The target is an HD domain-containing protein from Terrilactibacillus; the sequence shown may be one domain of it. Target: MEVNLMLNKMETLSRDERFDLLLNQLREHDFYTFSHSVNVANLCTDFCRYLNISMETRLSIVDAFLLHDIGYLYVDADLLVKTDRLTPKEEEEVSNHVLYGEEIINTYLNDVPIDRSIILLHHENINGSGYPFYYKKDKIPYYCRMLRIIKDYDLMIHPRYTKNKYTQEEALRELTQFVDVYYDKELVHLFIHYVISKSIQVS

The binder is a nanobody of 116 residues, numbered sequentially along the chain. Starting design: QVQLVESGGGLVQPGGRLRLSCAASGFSFSRYAMQWYRQSPGTERELVAAISPGGSFTDYGDSVKGRFTISRDNAKTTVYLEMNSLKPEDTATYYCSANGGPFRYWGRGTQVTVSS

This is the structural model for those sequences.
């Protein structure tokens, strides 16, 4: 399946064919992570539009959003679907997808201007408890702070089949509970307003 | 067993230069992000520099940006800190760390003293 067919409704310019190759490999490796990556890219782009972020800026970052979890290609697929608690070593391996993602970009997309900070820093927490650099809010770029919220929102409302699904209201409550721990306070408030405004428009 | 051994510290005049090294062993060095931190007595540890496993992402603390350069040699399992235009406020114990997912390992540190 061509990635561009799944992204036709996104504001995108032509995309390097190597993107299709990598994302199809991710799809074969773990369909859930592929689906999540597409959902997150679409959601981040629509949220950026809601915030009146320019098309130029949105286009400069959308590929990084789309590839944020590409590092899971280097994590054993059986580990990604494991239902038992992960051992500390297994948790380290899964968490290293942020580092593997940068390696994949350097190997296959070295000549493409992809914001590596989005790949590397999307698991950093506002209070410094995240990884891989233990950055606090002031060292975490704005779009990394945004992605941190939206990726967790998508995981909550579209979980793997082995996990319980959150309602929209439950997911927004969870985001609010961890403001200033995991999530940027101002961005959570903006995201909640965005989600609610989309719900009102549809109904 | 993870080991990180810093070297290259010492006494230097203001405006001088030093090169710190951190030799690593006991883990798959090329898969780890590396950082330099520093700490003076009575202060918190301060980020100095960070580098990704492949070396394509580097970052610096505001007080050292433009003066310090982090690099790594994965074949030698060593991370470096080139320090130029040294100032008395750069006086500290410098630590390297290896970061793998949520886990971090620290070296014992090397002293840098900038004094006339």
């Amino acid at each position: 399946m061509e990635v561009n067919l799944m992204l036709n409704k996104m504001e995108t310019l032509s995309r390097d064919e190597r993107f299709d190759l990598l994302l199809n490999q991710l799809r074969e490796h773990d369909f859930y992570t592929f689906s999540h990556s597409v959902n997150v890219a679409n959601l981040c782009t629509d949220f950026c539009r809601y915030l009146n972020i320019s098309m130029e800026t949105r286009l400069s970052i959308v590929d990084a959003f789309l590839l944020h979890d590409i590092g899971y290609l280097y994590v054993d697929a059986d580990l990604l679907v494991k239902t038992d608690r992960l051992t500390p070593k297994e948790e380290e391996e899964v968490s290293n997808h942020v580092l593997y993602g940068e390696e994949i970009i350097n190997t296959y997309l070295n000549d493409v201007p992809i914001d590596r900070s989005i790949i590397l820093l999307h698991h950093e927490n506002i209070n410094g408890s995240g990884y891989p650099f233990y950055y606090k809010k002031d060292k975490i770029p704005y779009y990394c702070r945004m992605l941190r919220i939206i990726k967790d929102y998508d995981l909550m409302i579209h979980p793997r089949y082995t996990k319980n699904k959150y309602t929209q209201e439950e997911a927004l409550r969870e985001l609010t509970q961890f403001v200033d721990v995991y999530y940027d306070k101002e961005l959570v408030h903006l995201f909640i307003h965005y989600v609610i405004s989309k719900s009102i428009q549809v109904s | 067993q993870v080991q990180l051994v810093e070297s290259g510290g010492g006494l230097v005049q203001p405006g001088g230069r030093l090169r710190l090294s951190c030799a690593a062993s006991g883990f798959s060095f090329s898969r780890y992000a590396m950082q330099w931190y520093r700490q003076s007595p009575g202060t918190e540890r301060e980020l100095v520099a960070a580098i990704s496993p492949g070396g394509s992402f580097t970052d610096y603390g505001d007080s050292v940006k433009g003066r310090f350069t982090i690099s790594r040699d994965n074949a030698k399992t060593t991370v470096y800190l080139e320090m130029n235009s040294l100032k008395p406020e750069d006086t500290a114990t410098y630590y390297c760390s290896a970061n793998g997912g949520p886990f971090r390992y620290w070296g014992r540190g090397t002293q840098v003293t900038v004094s006339s």

Every structure and every binding outcome below is computed by a model; none is a laboratory measurement.

How does the starting design sit? In the model, its three CDR loops cover a patch made of target helices, with the acidic residues E91, E92, E102 and E103, and a target loop, Y131 to Y135, rich in aromatic rings. From CDR1, the binder's Y32 hydrogen-bonds to the target's E92, while A33 and Q35 meet F133. From CDR2, F57 nestles among S117, L120 and F133, and D59 pairs with K139. From CDR3, N99 to R104 lie along the target's loop and the helix beside it. This design is the first reference, and each edit is judged against the reference of the moment.

Could you say whether S52A is a favourable change for predicted binding to the target?

Neutral: the design is predicted to bind about as well as the reference, which stays. S52, in CDR2, hydrogen-bonds to the target's E102. A52 cannot do that with its side chain, but it rests against E102 and L120 instead. Perhaps the new nonpolar contact makes up for the lost polar one.

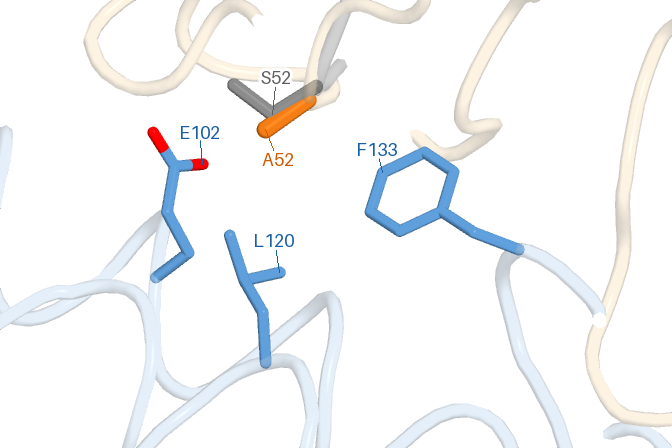
S52A, with the old side chain gray, the new one orange, and the target's E102, L120 and F133 blue. These views use one predicted model apiece and draw its polar contacts as dashes; a bond that most other predictions lack is treated as absent in the text.

Is the G100L variant a predicted improvement over the reference for binding the target?

No, it's a large step backward in the prediction, and the reference stays. G100, in CDR3, has only slight contact with the target's E92 and N96. With L100, the model no longer places the binder confidently. A likely reason is size: leucine brings a bulky side chain to a spot where glycine has none.

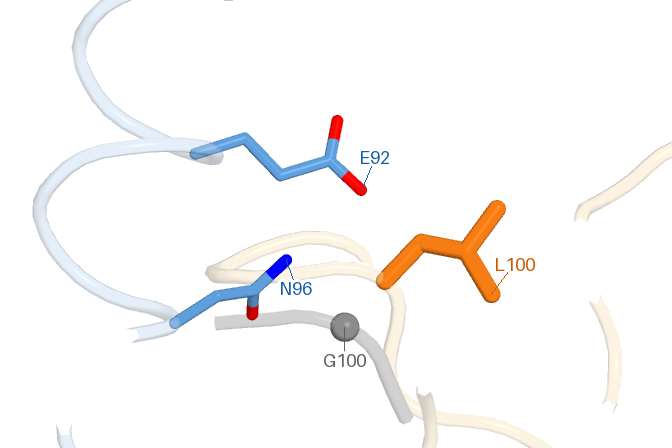
G100L, laid onto the earlier design's pose, near the target's E92 and N96.

Is the D59E variant worth synthesizing if the goal is tighter binding?

No, it is predicted to bind far worse, so the reference stays. D59, at the end of CDR2, hydrogen-bonds to the target's Y135 and forms a salt bridge with K139. E59 keeps the negative charge, yet the model finds no dependable placement. Charge alone is evidently not enough in the model; the longer side chain may not fit.

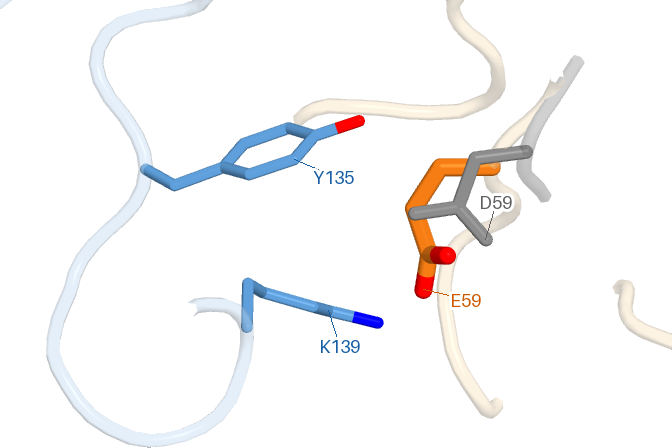
D59E, with the target's Y135 and K139.

Could you say whether D59S, at the same CDR2 position, is favourable for predicted binding?

No, unfavourable by a wide margin in the prediction; the reference keeps D59. Serine is small and polar but uncharged, so it cannot replace the salt bridge D59 makes with the target's K139. That loss probably contributes, though the variant has no trustworthy pose in which to check it.

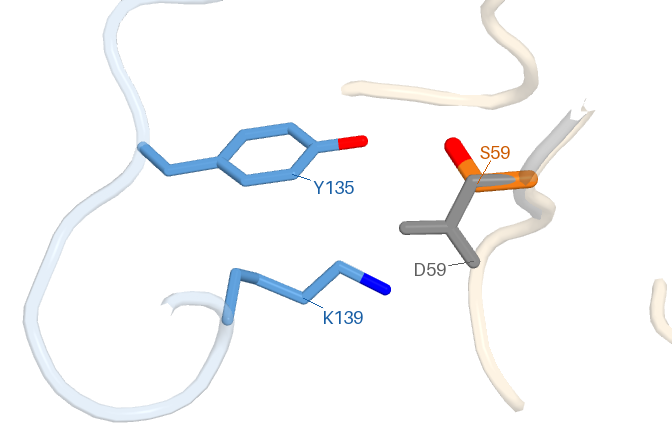
D59S, laid onto the earlier design's pose, near the target's Y135 and K139.

Is the T58I variant a predicted improvement over the reference?

Yes, an improvement: the design is predicted to bind better, and I58 is carried forward into the new reference. The contacts offer little explanation. Neither T58 nor I58, in CDR2, keeps a steady contact with the target. The one listed gain is elsewhere, where the binder's P102 now touches the target's S95, and whether that accounts for the result is unclear.

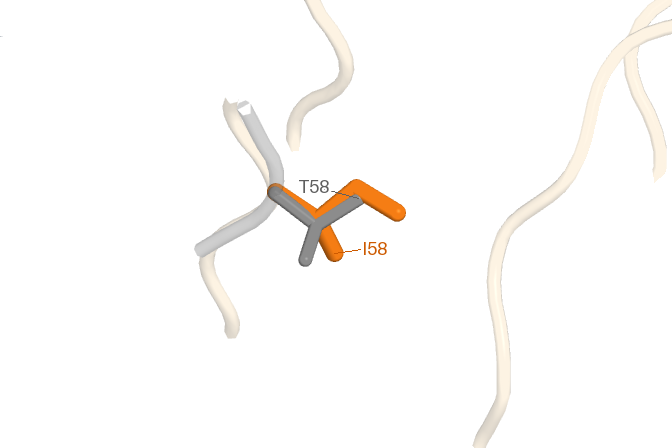
T58I, with no target residue close enough to be drawn.

Is the F103T variant worth synthesizing if the goal is tighter binding?

Yes, likely worth it: binding is predicted to be better, and T103 joins I58 in the reference. F103, in CDR3, lies against the target's P88 and E92. T103 gives up that broad contact and hydrogen-bonds to E92, while the neighbouring P102 now also touches E92. A small polar side chain plausibly suits an acidic neighbour better than an aromatic ring does.

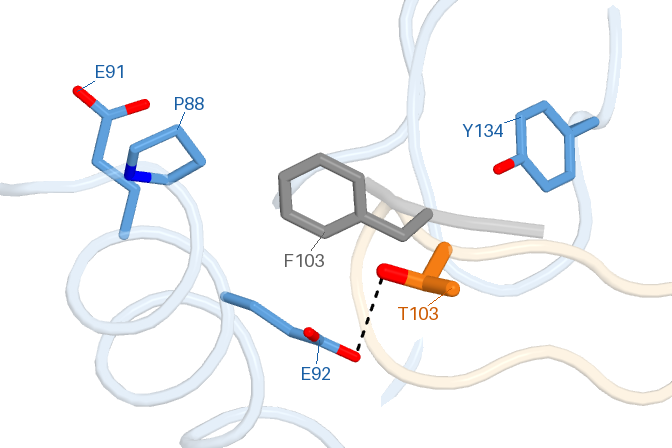
F103T, with the target's P88, E91, E92 and Y134.

Could you say whether F57D is a favourable change for predicted binding?

No, strongly unfavourable in the prediction, and the reference stays. F57, in CDR2, packs its ring against the target's S117, L120 and F133. D57 puts a charge among these largely nonpolar neighbours, and the model loses its confident placement. The likely reason is that a charged group is a poor substitute for a greasy ring here.

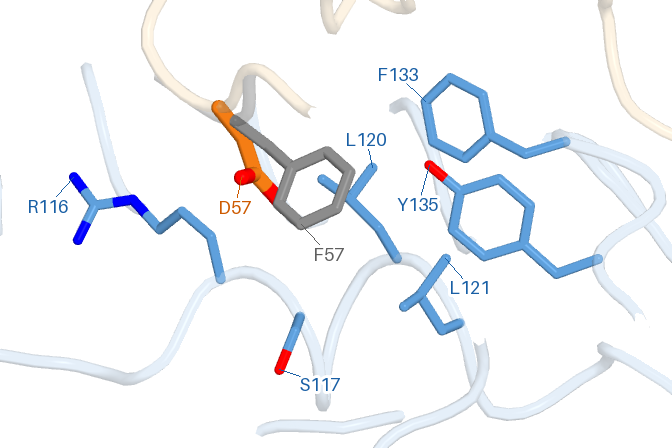
F57D, laid onto the earlier design's pose, near the target's R116, S117, L120, L121, F133 and Y135.

Is the D59P variant a predicted improvement over the reference?

No, it's a large step backward by prediction; D59 stays in the reference. Proline has neither the charge to pair with the target's K139 nor a polar side chain to hydrogen-bond to Y135. Losing both partners may well be costly, and again no reliable pose emerges.

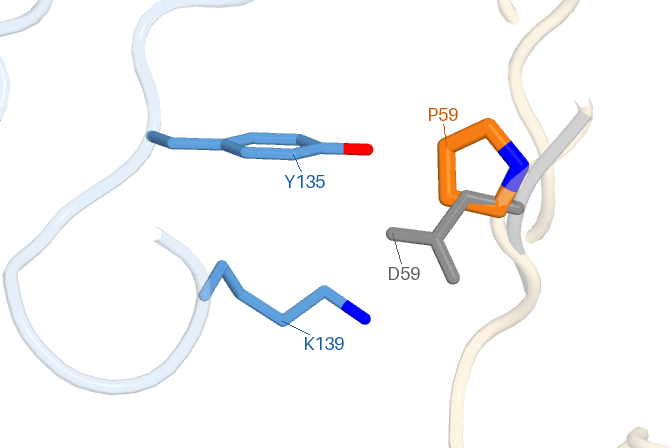
D59P, laid onto the earlier design's pose, near the target's Y135 and K139.

Is the F57N variant worth synthesizing if the goal is tighter binding?

No, it is predicted to bind far worse, and the reference keeps F57. Asparagine carries no charge, so charge cannot be the whole problem at this position. Like D57, N57 is polar and lacks the ring that fills the space beside the target's L120 and F133, which probably explains why confidence in the pose collapses.

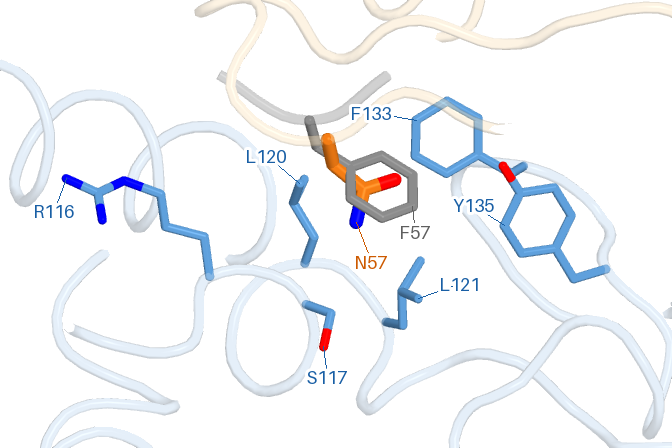
F57N, with the target's R116, S117, L120, L121, F133 and Y135.

Could you say whether P53Y is favourable for predicted binding?

No, unfavourable: predicted binding is plainly worse, and the reference stays. P53, in CDR2, touches the target's L99. Y53 reaches more of the target, meeting V98, L99, L120 and P132, and its backbone hydrogen-bonds to E102. The binder's R31 also gains a salt bridge with E93. Against this, S56 loses its hydrogen bond to N106, and G101 loses its backbone hydrogen bond to N96. Perhaps the bulky ring disturbs neighbours that were already well placed.

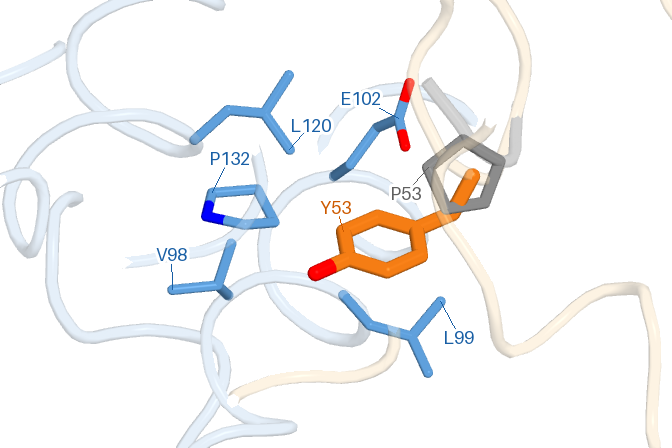
P53Y, with the target's V98, L99, E102, L120 and P132.

Is the R104I variant a predicted improvement over the reference?

No, it's a step backward in the prediction, though not among the largest, and the reference keeps R104. Both R104 and I104, in CDR3, lie against the target's Y134, so the listed contacts do not explain the drop. Isoleucine does lose arginine's positive charge, but no charged partner is seen for it.

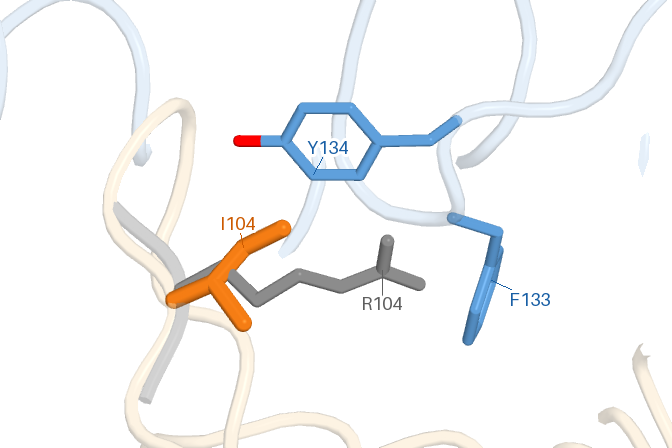
R104I, with the target's F133 and Y134.

Is the D59Y variant worth synthesizing if the goal is tighter binding?

No, it is predicted to bind far worse, so D59 remains. Tyrosine can hydrogen-bond but is much larger than aspartate and has no negative charge to offer the target's K139. Either difference could explain why the model cannot settle on a pose.

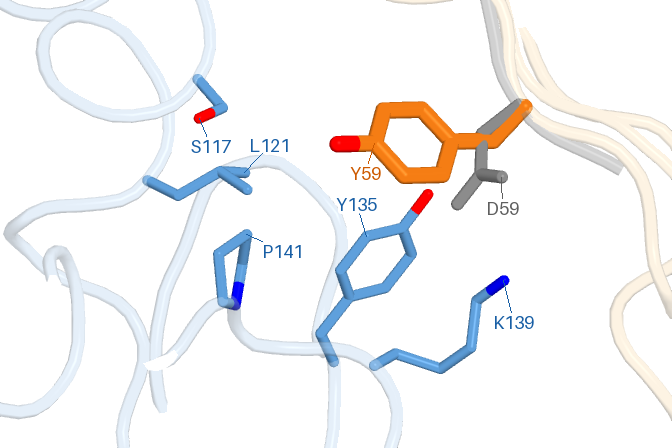
D59Y, laid onto the earlier design's pose, near the target's S117, L121, Y135, K139 and P141.

Could you say whether G101D is a favourable change for predicted binding?

No, very unfavourable in the prediction; the reference stays. The backbone of G101, in CDR3, hydrogen-bonds to the target's N96. D101 loses that bond and has only a glancing contact with E92, and the next residue, P102, loses its backbone bond to Y134. Bringing a negative charge close to an acidic residue probably hurts.

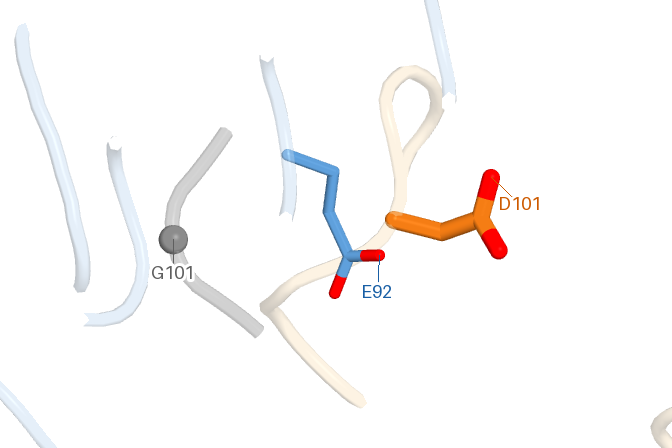
G101D, with the old binder laid onto the new pose, near the target's E92.

Is the R104G variant a predicted improvement over the reference?

No, it's a large step backward by prediction, and R104 stays. Glycine has no side chain to lay against the target's Y134, and the pose becomes unreliable. I104, which keeps that contact, is predicted to lose less, so the contact probably matters even if it is not the whole story.

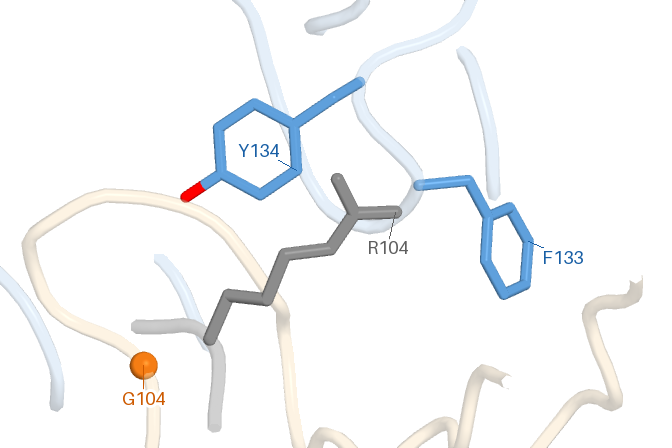
R104G, with the target's F133 and Y134.

Is the P102K variant worth synthesizing if the goal is tighter binding?

Yes, likely worth it: predicted binding improves, and K102 enters the reference beside I58 and T103. P102, in CDR3, touches the target's E92, S95 and Y131, with a backbone hydrogen bond to Y134. K102 keeps that bond and the contacts with S95 and Y131, adds a backbone bond to S95, and forms a salt bridge with E91. A positive charge facing an acidic helix is the likely benefit.

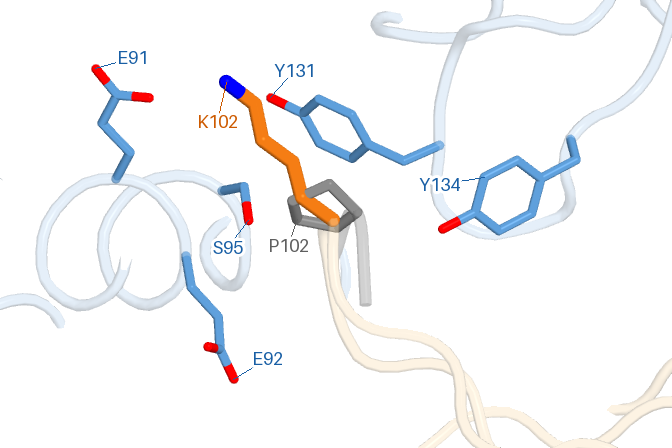
P102K, with the target's E91, E92, S95, Y131 and Y134.

Could you say whether T103I is favourable for predicted binding?

Neutral, neither favourable nor harmful in the prediction, so the reference keeps T103. I103 swaps the hydrogen bond to the target's E92 for plain contact with the same residue. The two seem to balance out, which suggests that the hydrogen bond is not essential here.

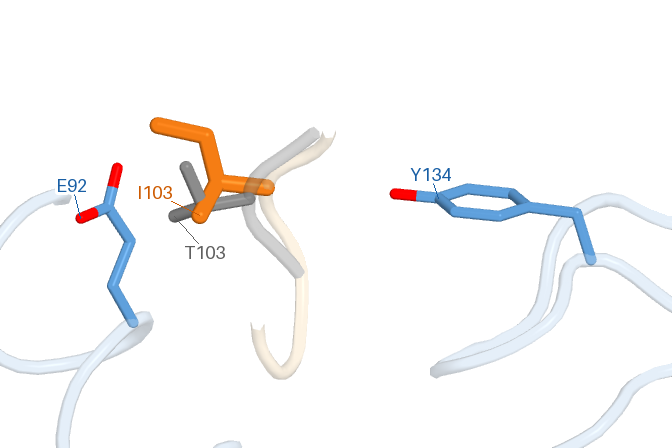
T103I, with the target's E92 and Y134.

Which design is best overall? It is the last reference, carrying T58I, F103T and P102K, and it is predicted to bind far better than the starting design. Final design: QVQLVESGGGLVQPGGRLRLSCAASGFSFSRYAMQWYRQSPGTERELVAAISPGGSFIDYGDSVKGRFTISRDNAKTTVYLEMNSLKPEDTATYYCSANGGKTRYWGRGTQVTVSS

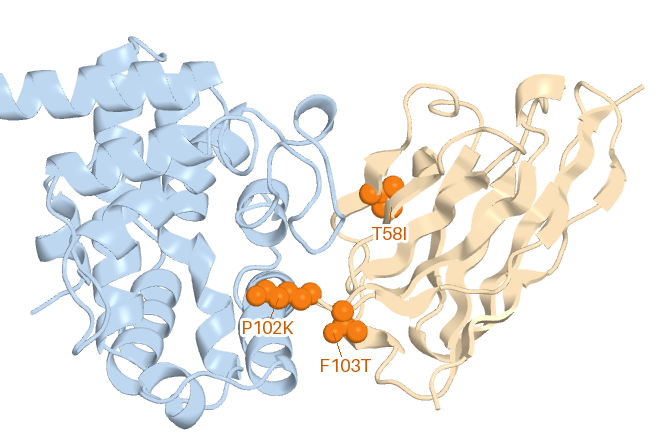
The whole final complex, with the target pale blue, the binder pale orange, and the side chains that differ from the start shown as orange spheres.

What, then, does this target want from a binder? The predictions favor aspartate at 59, facing Y135 and K139: glutamate, serine, proline and tyrosine all fare far worse. They favor a large aromatic side chain at 57, among S117, L120, L121 and F133, and disfavor the polar replacements tried there. At 102, a positive charge suits the acidic helix around E91.

Glycine is favored at 100 and 101, where a bulky side chain and a negative charge, respectively, are predicted to be very costly. R104 is best kept against Y134, and compact P53 is preferred to tyrosine beside L99. Positions 52 and 103 are more forgiving: alanine matches serine at 52, and threonine and isoleucine are level at 103, where threonine is predicted to beat phenylalanine. Isoleucine at 58 is favored too, for reasons the contacts leave open.